Student: A tryptophan sits in a loop near the N terminus of our target, an HTH iclR-type domain-containing protein from Chloroflexota. How should I judge an antibody Fv directed at that site?

The target is: MAFWHSKQEERELMDQLIRQNPGIRPAELARLLGVHRATVLRRLPSMEEAGYLYSEDERGGLYPFKRIR

The starting Fv is: VH: EVQLVQSGAEVKKPGASVKVSCKASGYDFTSNHMHWVRQAPGQGLEWIGGINPALNIKKYRQKFQGRVTMTADTSTSTVYMELSSLRSEDTAVYYCARLVPTENSDSSVYKFDVWGQGTLVTVSS VL: DVQVTQSPSSLSASVGDRVTITCRSSQSLLDDDGDNWLSWYLHKPGKAPQLLIYEASTRASGVPDRFSGSGSGTDFTLTISSLQPEDFATYYCMQLLYGPLTFGQGTKVEIK

Predicted starting complex, target first:
Amino acid sequence: MAFWHSKQEERELMDQLIRQNPGIRPAELARLLGVHRATVLRRLPSMEEAGYLYSEDERGGLYPFKRIR
Amino acid sequence: EVQLVQSGAEVKKPGASVKVSCKASGYDFTSNHMHWVRQAPGQGLEWIGGINPALNIKKYRQKFQGRVTMTADTSTSTVYMELSSLRSEDTAVYYCARLVPTENSDSSVYKFDVWGQGTLVTVSS
Amino acid sequence: DVQVTQSPSSLSASVGDRVTITCRSSQSLLDDDGDNWLSWYLHKPGKAPQLLIYEASTRASGVPDRFSGSGSGTDFTLTISSLQPEDFATYYCMQLLYGPLTFGQGTKVEIK
């Protein structure tokens, strides 16, 4: 998590980036956020627990599903 | 070798603006955040704000909100910090610093690993 | 804002002395993964700050092993086991977990 973002702010930014860039891979998402790829991968399960749903294609590209509030 | 090279010293009058540049080399400029920290004479270090050049996302310390603007030019790998409505209290050495994840990929922690040489901004009438 | 408070504000020491500086945070700097978001920097007049320690206890590349960091949560310590002539400087702790990022007020280490 970036030091200047709350956990919720980070989730919202990741969700926004996936919605704006369907098919984005975890490595590119990490580059945009300035974190390790491993950090993105660790955050995705917690995003699902918070109601953000994604599907994954064969290349690891991420696509938004309907968000649960 | 990662380097951050800043523009030269500035002398300004109260009410003016200053724009300090920080040119990065030796790494992928868009892969890491750039931040600004200042030190006024006889004082400690003070964080001003930072920019994510890849996303053009900026965060500023509240006391500078409305007076500071940070921008990035990816074609020249340069970050700028502009501070307006200058006062004598803004006299300081201004540093840019690169924010990177630590080498421990299991950690989310950041560090400021490389700093620019500093830019003295003097505000006097 | 998270306040980080250093002690002492200054000290005088001789080459070879053991020097200990403390940093106390108004909130825990331990994240959910068990990592501390506390760094130590060395700063000399006319030069850029230099990273010494990150994650409370990990030495940055090229930093001599006489520098060590310890502590967790709210209480942190920087130790210089045997002070060298080049170690006379001002030392800052910095928290990076909460915005705005904040530094301690600094500890000036002067030659006795």

Tutor: Every structure and binding outcome here is computed, not measured. H: and L: mark the antibody's heavy and light chains, each numbered sequentially; target residues, like that Trp4, have no prefix. Each candidate is compared with the parent, the best design so far.

Student: Is the candidate with H:S105G, H:S107A and H:S108Y worse at binding than the parent?

Tutor: Yes, it is predicted to be far worse. In the parent, H:Ser105 rests against His36, H:Ser108 hydrogen-bonds to Arg42 and Arg43, and H:Ser107 only grazes the target. The candidate has no reliable placement, and no single change can be blamed.

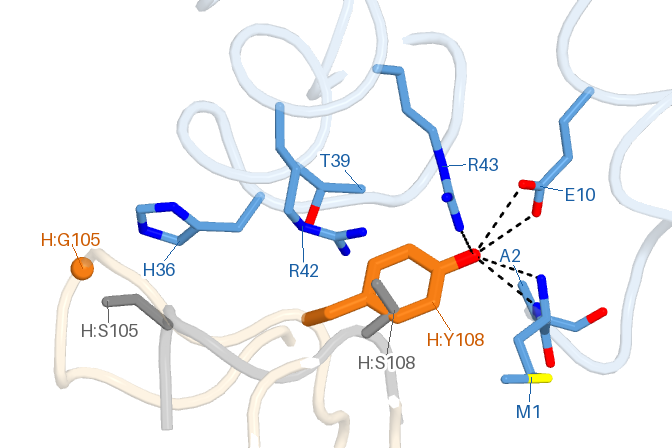
H:S108Y and H:S105G near His36, Thr39, Arg42 and Arg43, with old side chains gray, new ones orange and target residues blue. Dashes in these pictures mark polar contacts in a single prediction; the text follows the consensus of the predictions, so the two can differ.

Student: Are H:L99V, H:P101F and L:D32W tolerated without loss of affinity?

Tutor: No, predicted affinity falls sharply. The original residues meet Phe3, the Val35–His36 stretch and Lys7, respectively. Disturbing all three may be too much, but the new contacts are uncertain.

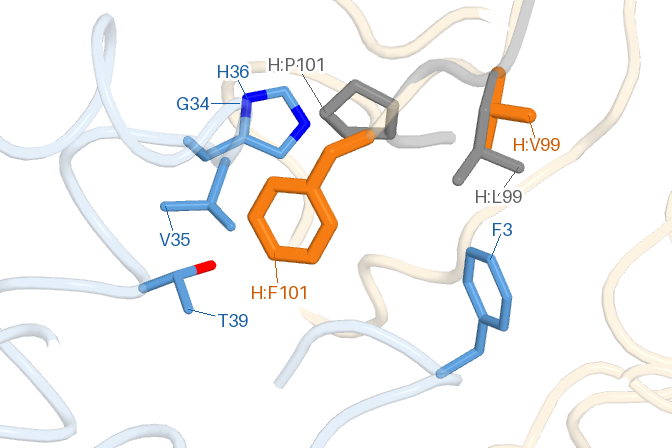
H:P101F and H:L99V laid onto the parent's pose, beside Phe3, Val35 and His36.

Student: Would I regret ordering H:P101T, H:S105R and L:D33E together?

Tutor: Probably; modelled binding gets much worse, with no trustworthy complex. The parent's H:Pro101 and H:Ser105 both touch His36, while L:Asp33 pairs with Arg43. Another arginine near Arg42 might be repelled, though that change is not isolated.

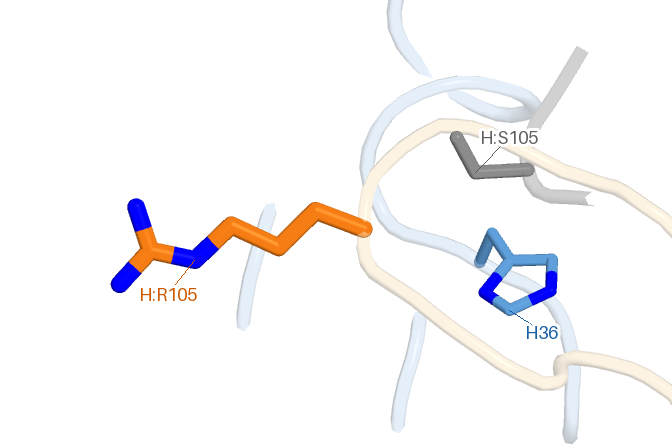
H:S105R superimposed on the parent's pose, beside His36.

Student: Does combining H:K59R, H:S108F and L:D33W weaken binding?

Tutor: Yes, greatly, in the prediction. H:Lys59 lies against Trp4, and the other two original residues make polar contacts with the target's arginines. Bulky aromatics plausibly replace those poorly, although no dependable structure shows how.

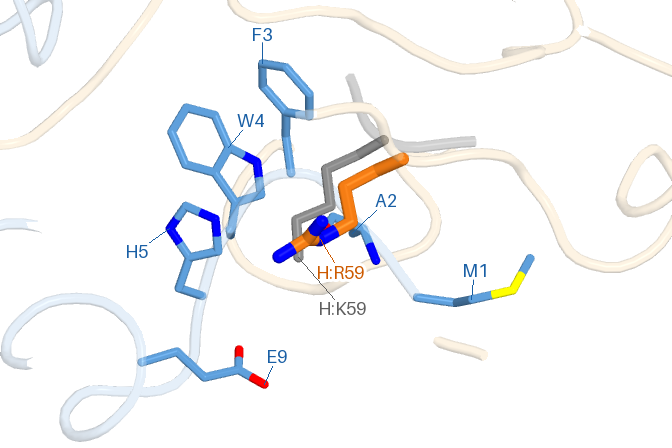
H:K59R near Trp4, His5 and Glu9.

Student: Is H:Y110H tolerated?

Tutor: Yes, and predicted affinity even improves, so this becomes the parent. Histidine keeps tyrosine's hydrogen bond to the Gly34 backbone but gives up contact with Ala2, while L:Asp33 gains a salt bridge to Arg42. The smaller ring may let the surfaces settle together better.

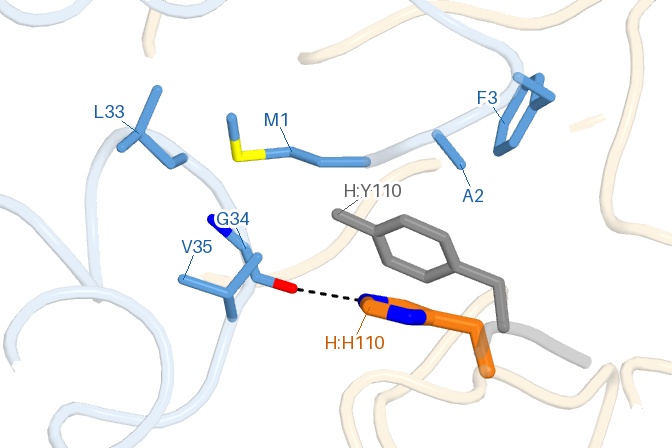
H:Y110H among Met1, Ala2 and Gly34.

Student: Is H:S31E something I'd regret ordering?

Tutor: Not really; expected binding is about the same, and the parent stays. Serine and glutamate both merely brush Arg31 and Gly34, suggesting a peripheral position. H:Pro101 loses its Val35 contact without evident cost.

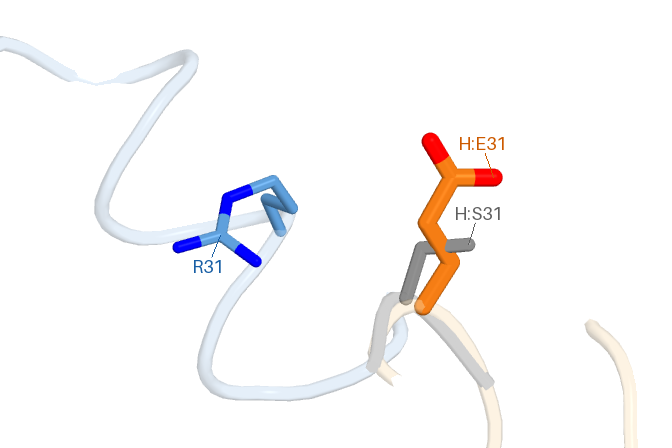
H:S31E beside Arg31.

Student: Is H:T102P a worse binder than the parent?

Tutor: Yes, far worse by prediction, with no convincing bound arrangement. H:Thr102, in the third heavy-chain binding loop, hydrogen-bonds to His36 through its backbone. Proline lacks an amide hydrogen and restricts backbone shape, and either could disrupt that bond.

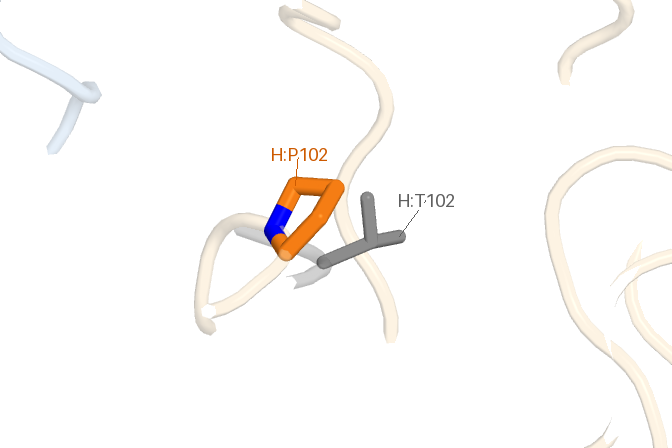
H:T102P, with no target residue close enough to be drawn.

Student: Does affinity survive L:D32E?

Tutor: Yes, computed affinity is essentially unchanged, and the parent is kept. Either acid forms a salt bridge with Lys7, so charge seems to matter more than length here. Elsewhere, H:Leu99 loses touch with Phe3.

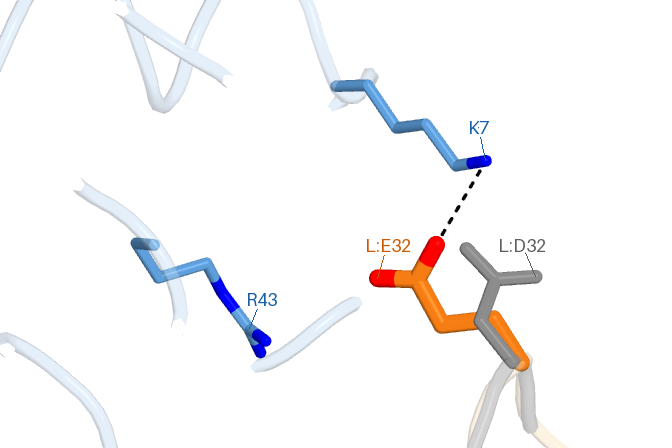
L:D32E with Lys7 and Arg43.

Student: Would I regret combining H:S31E, H:K59Q and H:S105G?

Tutor: Probably; predicted binding drops steeply, leaving no credible pose. Since H:S31E alone is neutral, suspicion falls on replacing H:Lys59 against Trp4, H:Ser105 against His36 and Arg42, or both.

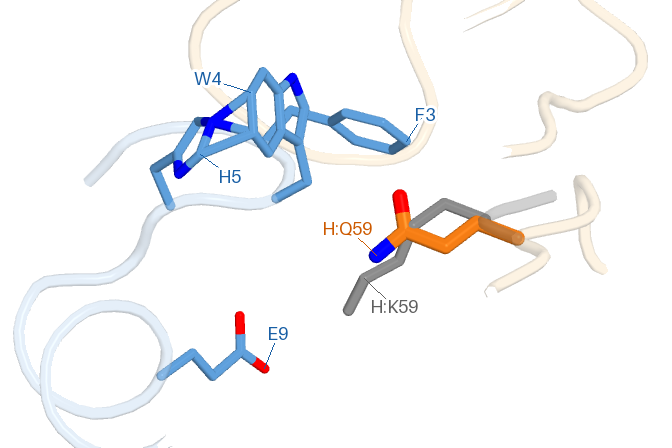
H:K59Q near Trp4, His5 and Glu9.

Student: Is the candidate with H:S105E, H:S108D and L:D33E worse?

Tutor: No, it is predicted to bind better, and all three carry forward. H:Asp108 turns serine's hydrogen bonds with Arg42 and Arg43 into salt bridges and adds a hydrogen bond to Thr39. H:Glu105 retains the His36 contact and backbone bond to Arg42, and L:Glu33 retains the Arg42 salt bridge. Added negative charge probably suits these arginines, but the credit belongs to the set.

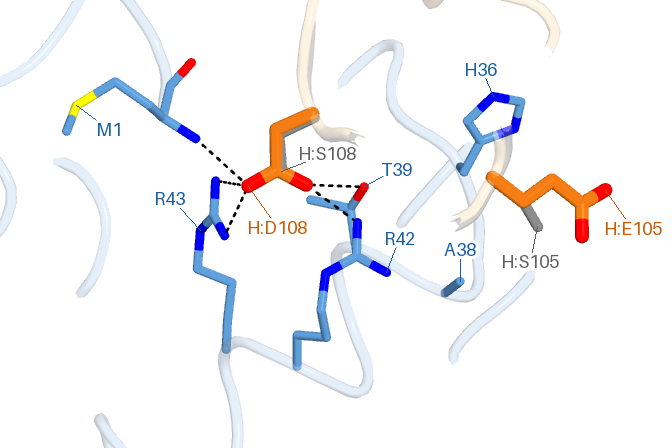
H:S108D and H:S105E with His36, Thr39, Arg42 and Arg43.

Student: Is H:I51W tolerated without losing affinity?

Tutor: No, the predicted loss is large. Neither side chain does more than skim Trp4, yet H:Thr30 loses its hydrogen bond to Arg31, and H:Leu55 and H:Ile57 come away from Leu13. The extra bulk may distort the second heavy-chain loop.

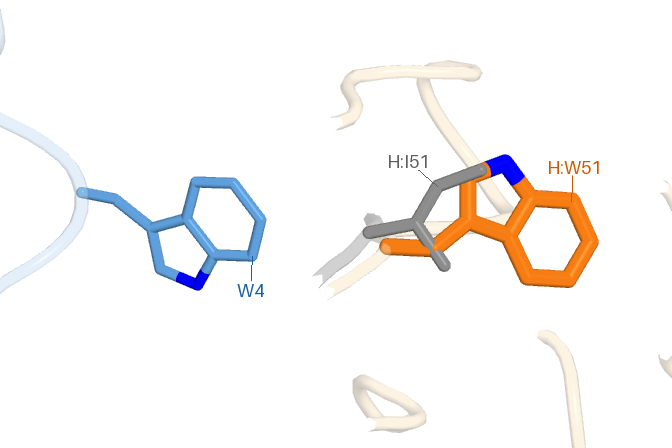
H:I51W near Trp4.

Student: Would ordering H:I57E be cause for regret?

Tutor: No, it improves modelled binding and joins the parent. Isoleucine leans on Trp4 and Leu13; glutamate lies against Trp4 and His5 and hydrogen-bonds to both. H:His33, H:Leu99 and H:His110 also gain contact with Met1. These gains apparently outweigh losing the bond from H:His33 to the Leu33 backbone and H:Leu55's contact with Leu17.

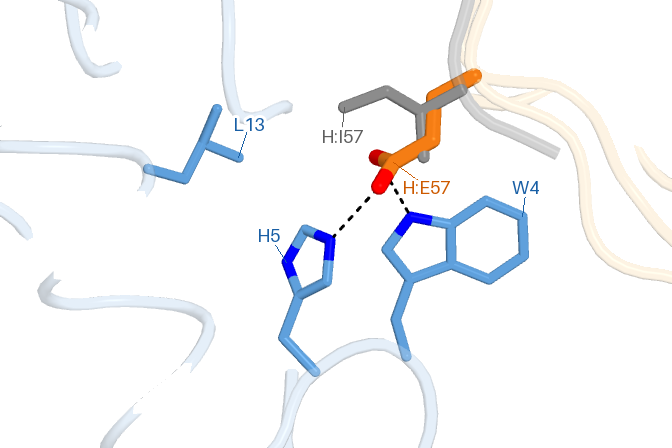
H:I57E with Trp4, His5 and Leu13.

Student: Does L:W37F bind less well than the parent?

Tutor: No, the two are about equivalent in the prediction, so tryptophan stays. It touches Met1, whereas phenylalanine makes no consistent target contact, and H:Leu99 also lets go of Met1. Those particular contacts seem dispensable.

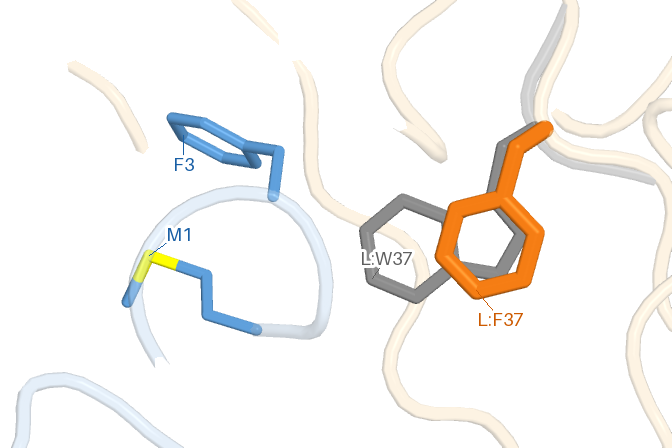
L:W37F near Met1 and Phe3.

Student: Can the antibody take H:K59W without losing affinity?

Tutor: No, computed affinity declines. Like lysine, tryptophan presses against Trp4 and hydrogen-bonds to its backbone. New packing appears around Phe3 and Trp4, but H:Glu57 loses its hydrogen bond to Trp4, H:His35 its Trp4 contact and H:His33 its Met1 contact. The large ring may unsettle its neighbours.

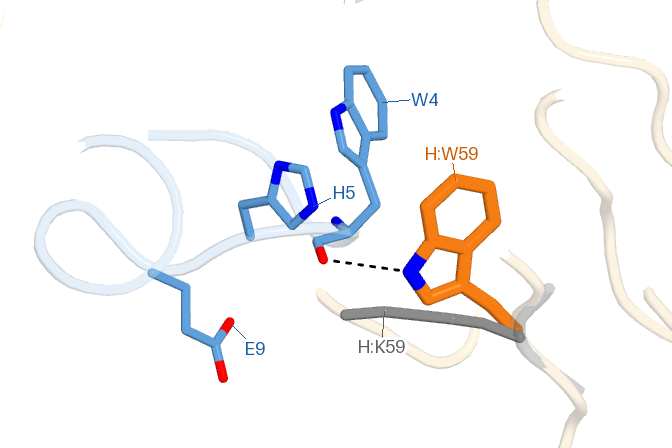
H:K59W beside Trp4, His5 and Glu9.

Student: Is H:P101D an order I'd regret?

Tutor: Probably; binding is expected to worsen. Aspartate keeps touching His36 and adds hydrogen bonds to it, and L:Trp37 reaches Phe3, but proline's contact with Val35 disappears. Proline's rigidity and nonpolar surface may be worth more than the added bonds.

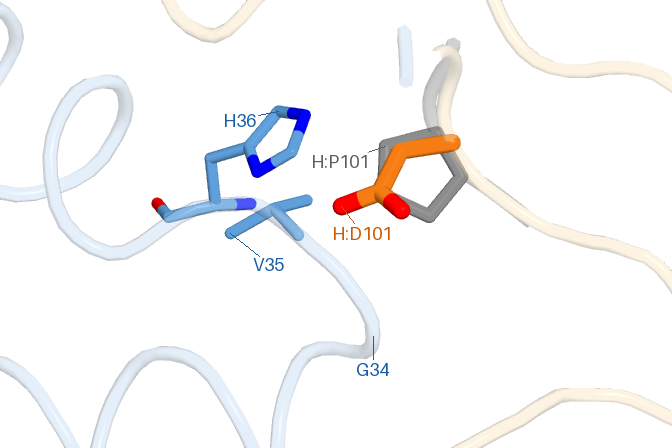
H:P101D with Gly34, Val35 and His36.

Student: Is H:L55K worse at binding than the parent?

Tutor: Yes, by a wide predicted margin. Leucine nestles against Leu13 and Leu32, while lysine keeps only Leu13. A charge probably suits this greasy patch poorly, and new packing between L:Asp32 and Lys7 does not compensate.

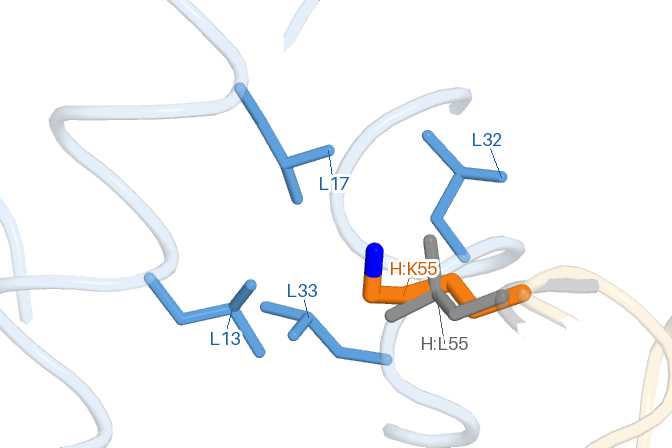
H:L55K among Leu13, Leu17, Leu32 and Leu33.

Student: Which design comes out best overall?

Tutor: The one carrying H:I57E, H:S105E, H:S108D, H:Y110H and L:D33E. It is predicted to bind far better than the start, with a confidently modelled interface.

Its sequence is: VH: EVQLVQSGAEVKKPGASVKVSCKASGYDFTSNHMHWVRQAPGQGLEWIGGINPALNEKKYRQKFQGRVTMTADTSTSTVYMELSSLRSEDTAVYYCARLVPTENEDSDVHKFDVWGQGTLVTVSS VL: DVQVTQSPSSLSASVGDRVTITCRSSQSLLDDEGDNWLSWYLHKPGKAPQLLIYEASTRASGVPDRFSGSGSGTDFTLTISSLQPEDFATYYCMQLLYGPLTFGQGTKVEIK

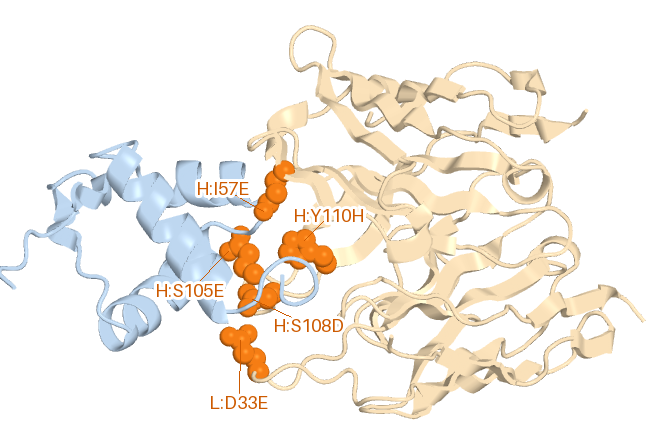
The final complex, with the target pale blue, the binder pale orange and side chains that differ from the start as orange spheres.

Student: What does this target want from a binder?

Tutor: The predictions favor acids facing its basic residues: H:Glu105, H:Asp108 and L:Glu33 as a group around Arg42 and Arg43, and either acid at L:32 for Lys7. Along the N-terminal loop, they favor hydrogen bonding combined with packing, from H:Glu57 and H:Lys59 at Trp4, while H:Leu99 and L:Leu101 cover Phe3. Histidine is preferred to tyrosine at H:110, between Met1 and Gly34.

They also favor nonpolar H:Leu55 against Leu13 and Leu32, proline at H:101 beside Val35 and His36, and a backbone at H:102 able to bond to His36. They argue against tryptophan at H:51 or H:59, lysine at H:55, aspartate at H:101 and proline at H:102. Extra contacts alone do not ensure better predicted binding, because what a change displaces matters too.